A helical minibinder against a multi-ubiquitin domain-containing protein

The target is a multi-ubiquitin domain-containing protein, or possibly one domain of it, and the binder is a helical miniprotein of 93 residues.

Target sequence: MTATQATTGTTKLATIVVNTKRHEWTEKKITYEQVVELAFPGQPYDPAGTLVEYSRGEGPDHSLRPGKDVPVKDGMVFDVEPANRS

Starting binder: VMRMLRSLQRALRNYPEIAQALNAVEQVLRSDAPRDEAMRLVSDNLSRVQELAEQQLGRRDAMEAQREARRLHREIYKLINRIARARRRAAHQ

A model of the two together, with the target as the first chain:
Amino acid sequence: MTATQATTGTTKLATIVVNTKRHEWTEKKITYEQVVELAFPGQPYDPAGTLVEYSRGEGPDHSLRPGKDVPVKDGMVFDVEPANRS
Amino acid sequence: VMRMLRSLQRALRNYPEIAQALNAVEQVLRSDAPRDEAMRLVSDNLSRVQELAEQQLGRRDAMEAQREARRLHREIYKLINRIARARRRAAHQ
Repeated sequence: MTATQATTGTTKLATIVVNTKRHEWTEKKITYEQVVELAFPGQPYDPAGTLVEYSRGEGPDHSLRPGKDVPVKDGMVFDVEPANRS
Repeated sequence: VMRMLRSLQRALRNYPEIAQALNAVEQVLRSDAPRDEAMRLVSDNLSRVQELAEQQLGRRDAMEAQREARRLHREIYKLINRIARARRRAAHQ
């Protein structure tokens, strides 16, 4: 596979973790929707009830809400808590 | 961190494959593995705990174990980062 030769943009910006799985991320920001897709690829979910929390490597945890994004930093850890449909 | 890990080990001691994955996490925490290797090993083993819990436990118990594994992983990640920073400072003294 030689797809990287035409685009130098395949170099990862950061390694992030979503629900204990490591992902390479090449964009400056990541959205709530992108995080949930990484956690449960191709699975339907209810944005009103699906919670996303993250840490930036150290320090306090933060919440990421639907429709919002956050800057990506190497070592970020996201947790996506699935919600029950009501 | 170690309290959380021991609690999960105790709760899941009757599931040998899960217990092995949790013991591997404990071994990483006791080792001098480099930061990136330690993070990889912890992430891989706690991801395996989540998969095994879904396969082997009842639905409610699996969700609880998976939630605790994710929480434990986040706290271990913070701990490994703190240790790595402390080692860098000591190396520059």

The site spans strands and neighbouring loops. Binder helix 3 faces target T20, K21 and R22, while helix 4 crosses target V17 and V77 and an acidic surface formed by E53, E58, D61, D79 and E81. All structures and binding effects here are computed, and experiments might show otherwise.

1. The first mutant changes S to Y at position 43 and R to E at position 70, and is predicted to bind far worse than the starting design, our initial reference. Binder S43 only grazes target T20 and R22, whereas R70 rests on target N19 and forms a salt bridge with E81. The mutant cannot be placed reliably. Charge repulsion is a plausible cause, though the bulky tyrosine may contribute.

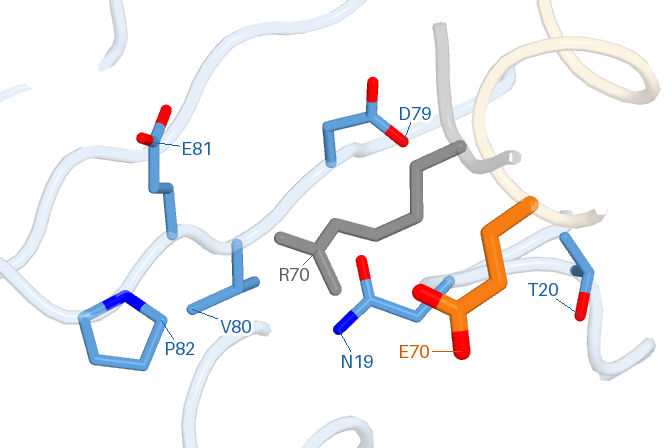
R to E at position 70 near target N19, D79 and E81, with the old side chain gray, the new one orange and target residues blue. Each close-up shows one of several predicted models, with close polar atoms joined by dashes; the description keeps to bonds found in a majority of the models.

2. With L to Q at position 46 and R to Q at position 74, predicted binding is far worse. Binder L46 hardly reaches target T20, but R74 pairs with target E53, D61 and D79 and lies against S55 and V77. No dependable pose emerges. Removing the positive charge from that acidic cluster is the likelier cause, although the edits are not separated.

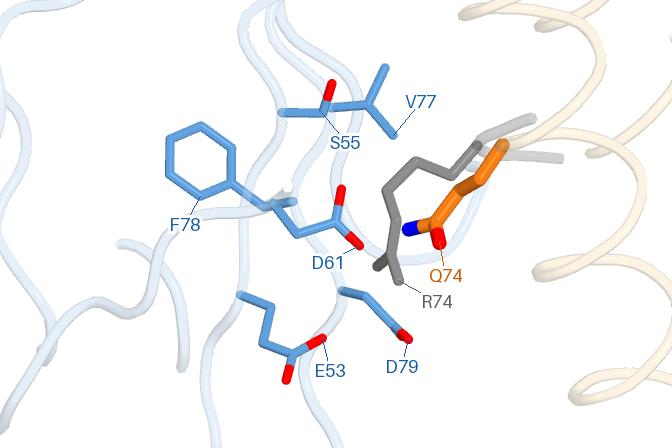
R to Q at position 74, with target E53, D61 and D79.

3. Changing R to W at position 40 and R to K at position 85 leaves predicted binding about the same. Tryptophan still leans on target R22, without the arginine's like charge or backbone hydrogen bond. The salt bridges from binder D44 to target R22 and from position 85 to target E58 disappear, so either they matter little or relieved repulsion offsets them.

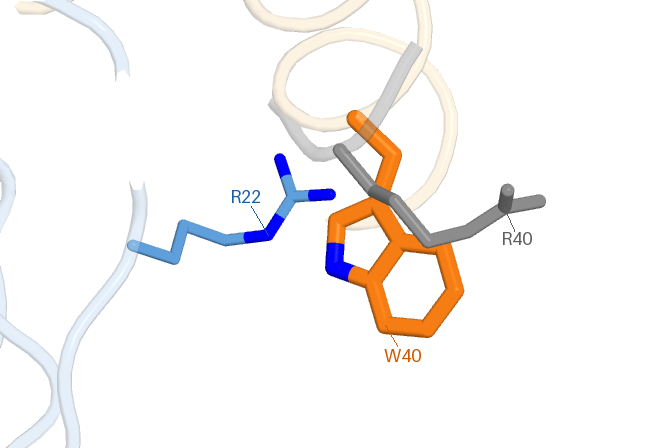
R to W at position 40 beside target R22.

4. A mutant with Y to F at position 15 and S to N at position 47 is predicted to bind much like the reference. Position 15 is a loop residue with no lasting target contact. On helix 3, asparagine hydrogen bonds to target T20, as serine does, and also touches K21, while binder E51 loses its salt bridge to that lysine. The trade appears even.

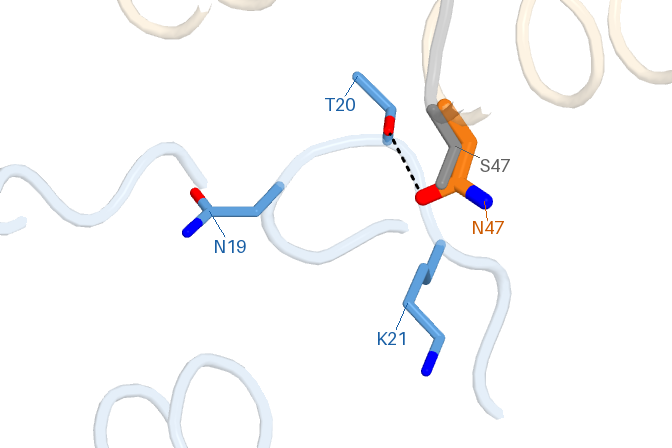
S to N at position 47, with target N19, T20 and K21.

5. On its own, N to Y at position 81 makes no clear difference to predicted binding. This helix 4 residue exchanges contact with target E58 for G57 and G75. Meanwhile binder Y77 leaves target G75 and binder S47 loses its bond to target T20, so the ring seems mainly to redistribute contacts.

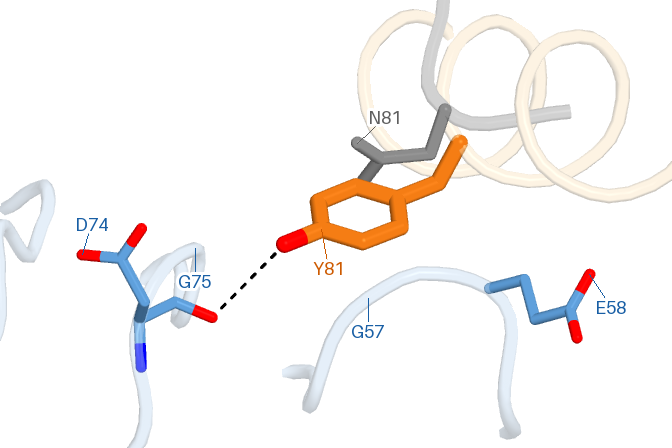
N to Y at position 81 near target G57, E58 and G75.

6. Next come R to N at position 67 and R to H at position 85, and the mutant is predicted to bind worse. In the reference, these helix 4 arginines touch target E81 and pair with target E58, respectively. The new pose is uncertain, but less positive charge facing an acidic surface could account for the decline.

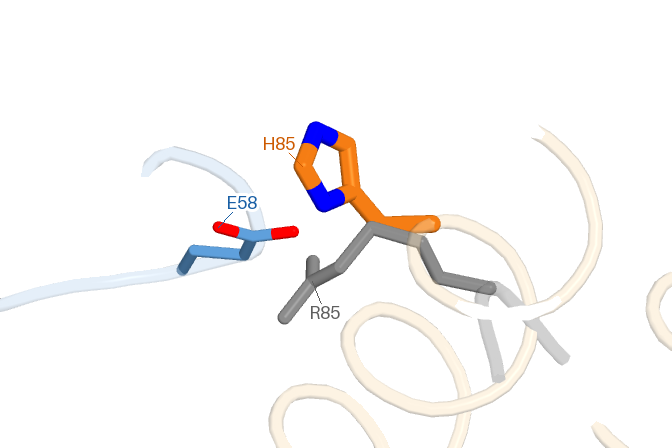
R to H at position 85 beside target E58.

7. Changing L to F at position 46 gives a mutant predicted to bind far better, and it becomes the reference. Where leucine only brushes target T20, phenylalanine packs against it. This edit stands alone and so earns the credit; presumably the broad ring fills space between helix 3 and the threonine, whose methyl group offers a nonpolar surface.

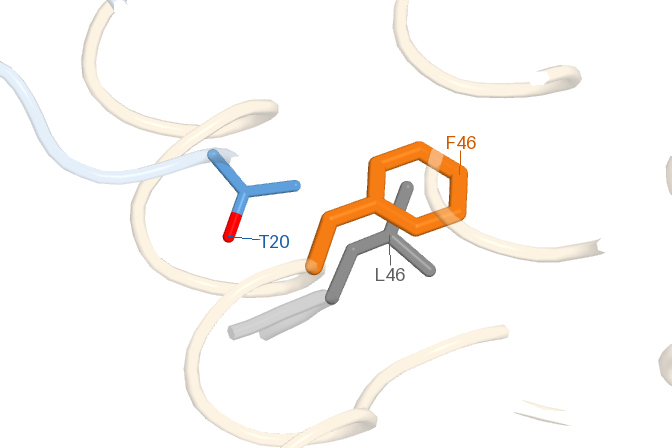
L to F at position 46 beside target T20.

8. Predicted binding is worse with P to A at position 34 and I to A at position 76. Neither the loop position nor the helix 4 position holds a target contact, before or after. Yet binder S47 and Q50 lose hydrogen bonds to target T20 and N19, respectively, and binder R67 leaves target E81. An indirect effect on how the helices sit is possible.

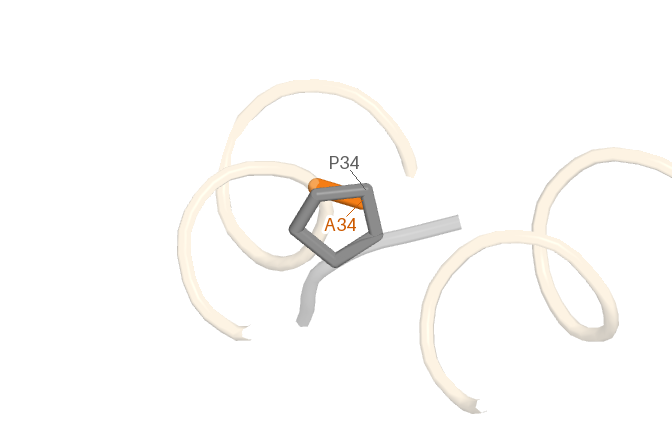
P to A at position 34, with no target residue close enough to draw.

9. The mutant carrying S to A at position 43 and I to V at position 76 is predicted to bind worse. Alanine touches target R22, while valine makes no steady contact. Binder Q50 gains packing on target T20 and binder R70 a salt bridge to target D79, but the same hydrogen bonds vanish as in the previous mutant. Both mutants shrink binder I76, which may support the fold.

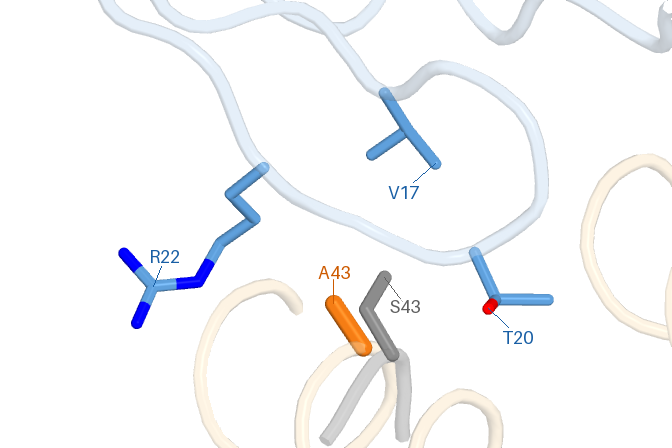
S to A at position 43, with target V17, T20 and R22.

10. With G to S at position 58 and H to T at position 73, the design is predicted to bind better, and both edits enter the reference. Loop position 58 stays out of contact. On helix 4, histidine touches target V17, T20 and V77, whereas threonine keeps only T20. Binder S43 gains a hydrogen bond to target R22 and binder Q50 settles against target T20, although binder R67 leaves target E81. A smaller residue may let the helices seat better, but the loop edit could also matter.

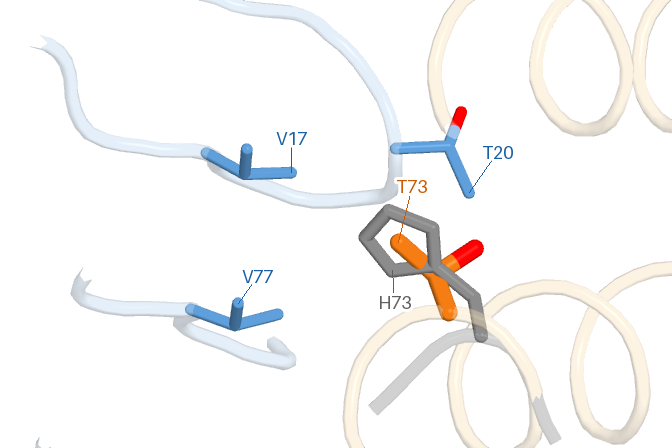
H to T at position 73, with target V17, T20 and V77.

11. Combining F to Y at position 46 with K to Q at position 78 makes predicted binding far worse. In the reference, F46 lies on target T20, and K78 pairs with target D61 and hydrogen bonds to the backbone of G59. The mutant has no trustworthy pose. Burying a hydroxyl, losing the lysine's charge, or both could be responsible.

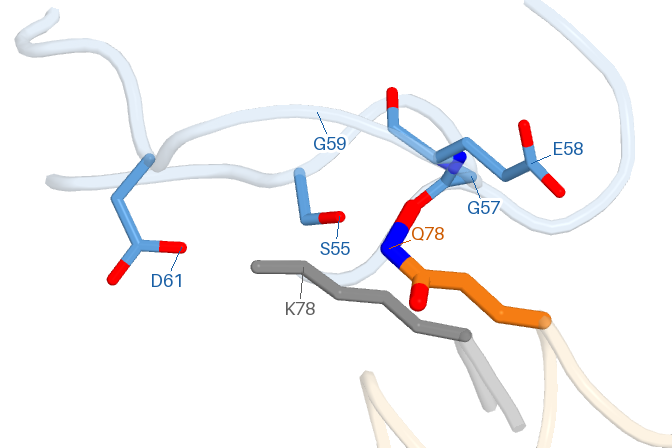
K to Q at position 78 near target G59 and D61.

12. On helix 3, R to E at position 35 and S to Y at position 43 yield a mutant predicted to bind far worse. Position 35 loses its salt bridge to target D74. Tyrosine spreads over target V17, R22 and V77 but gives up serine's hydrogen bond to R22, and binder R40, S47 and Q50 each lose contact. Despite some gains on helix 4, the ring may be pushing helix 3 aside, and the charge reversal may add to the cost.

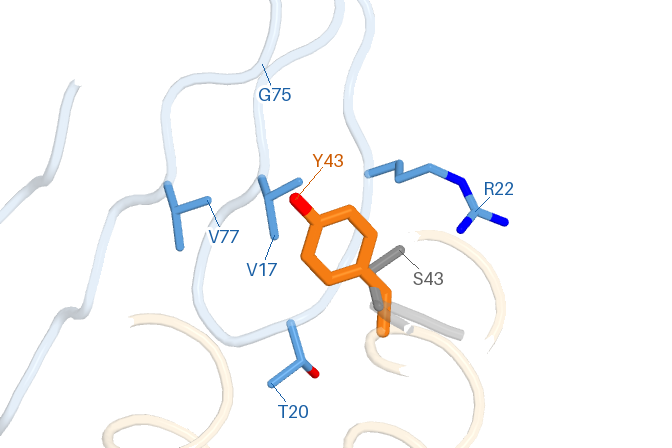
S to Y at position 43 among target V17, R22 and V77.

13. After R to Q at position 10 and Q to M at position 50, the mutant is predicted to bind better and takes over as the reference. Position 10, on helix 1, has no steady target contact either way. Methionine keeps the packing on target T20 while giving up glutamine's hydrogen bonds to T20 and the N19 backbone; binder S47 also loses its bond to T20. This suggests that nonpolar cover suits the threonine, though methionine is not tested alone.

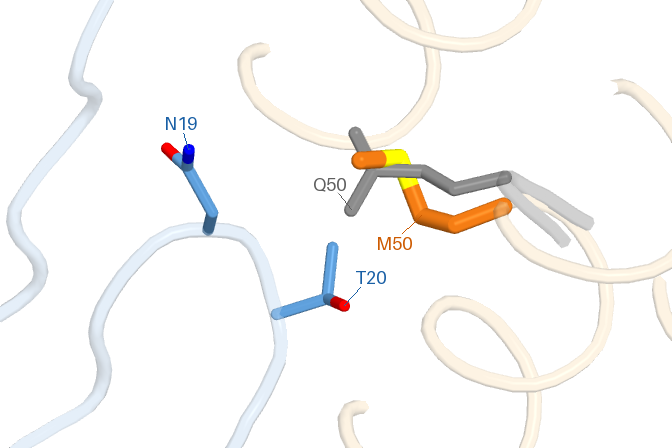
Q to M at position 50 beside target N19 and T20.

14. Changing Y to L at position 77 and K to S at position 78 leaves the design predicted to bind far worse. Leucine retains the tyrosine's contacts with target V17 and V77. Serine hydrogen bonds to target S55 and touches G57, replacing the lysine's links to D61 and G59, and binder S43 shifts its hydrogen bond from target R22 to T20. Both mutants lacking K78 fare badly, which points to its charge and reach without isolating them.

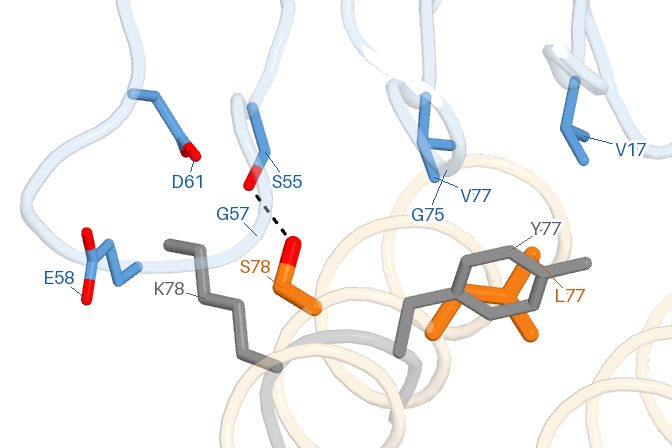
Y to L at position 77 and K to S at position 78, with target V17, S55, D61 and V77.

15. The pair S to Q at position 43 and N to S at position 81 gives far worse predicted binding. Glutamine keeps the hydrogen bond to target R22, adds one to the T20 backbone and extends its packing to V17, T20 and K21. Position 81 trades a hydrogen bond to the target G57 backbone for contact with E58, and binder R35 loses its salt bridge to target D74. The contacts do not clearly explain so large a drop; crowding at position 43 is one possibility.

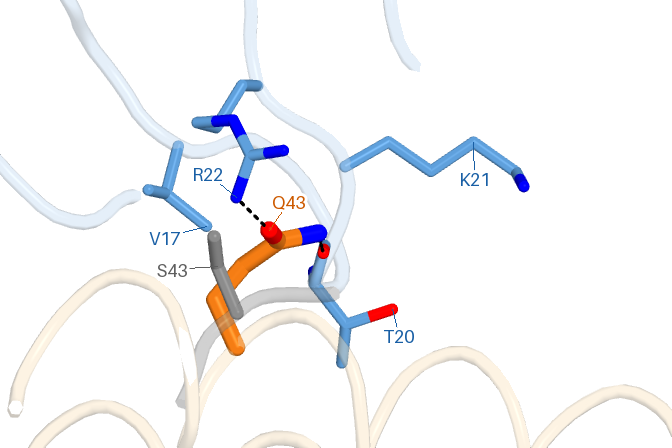
S to Q at position 43, with target V17, T20, K21 and R22.

16. With E to A at position 68, predicted binding is essentially unchanged, and the reference stays. Neither side chain at this helix 4 position engages the target, which fits the result.

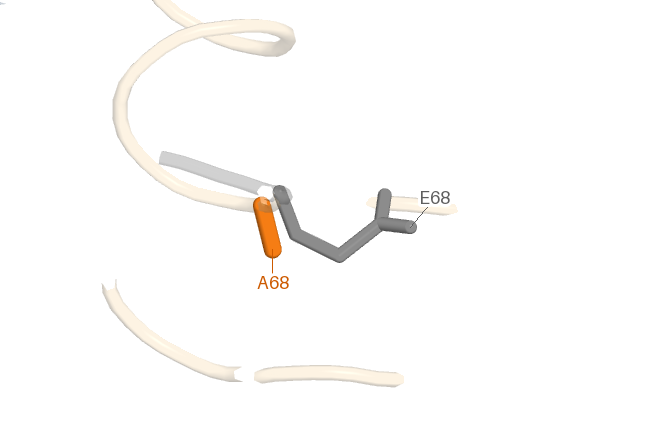
E to A at position 68, with no target residue near enough to show.

The best design is mutant 13, predicted to bind far better than the start, with a confidently modelled interface. It carries R to Q at position 10, L to F at position 46, Q to M at position 50, G to S at position 58 and H to T at position 73.

Final binder: VMRMLRSLQQALRNYPEIAQALNAVEQVLRSDAPRDEAMRLVSDNFSRVMELAEQQLSRRDAMEAQREARRLTREIYKLINRIARARRRAAHQ

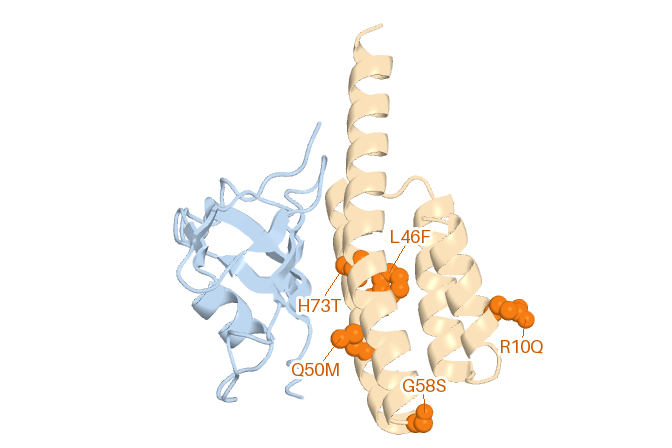
The final complex, with the target pale blue, the binder pale orange and side chains that differ from the start as orange spheres.

On binder helix 3, the predictions favor nonpolar packing around target T20. Phenylalanine at position 46 has the clearest support, and methionine at position 50 fits the same pattern. They also favor keeping a small hydrogen-bonding serine at position 43, facing target R22, and arginine at position 35, facing target D74.

On helix 4, they favor long, positively charged side chains: R70 against target D79 and E81, R74 against target E53, D61 and D79, and K78 against target D61. Binder Y77 covers target V17 and V77, and a compact threonine is acceptable at position 73. The changes to avoid are removing those positive charges, replacing S43, adding polarity at position 46 and trimming I76, although each of these warnings rests on mutants that carry a second edit.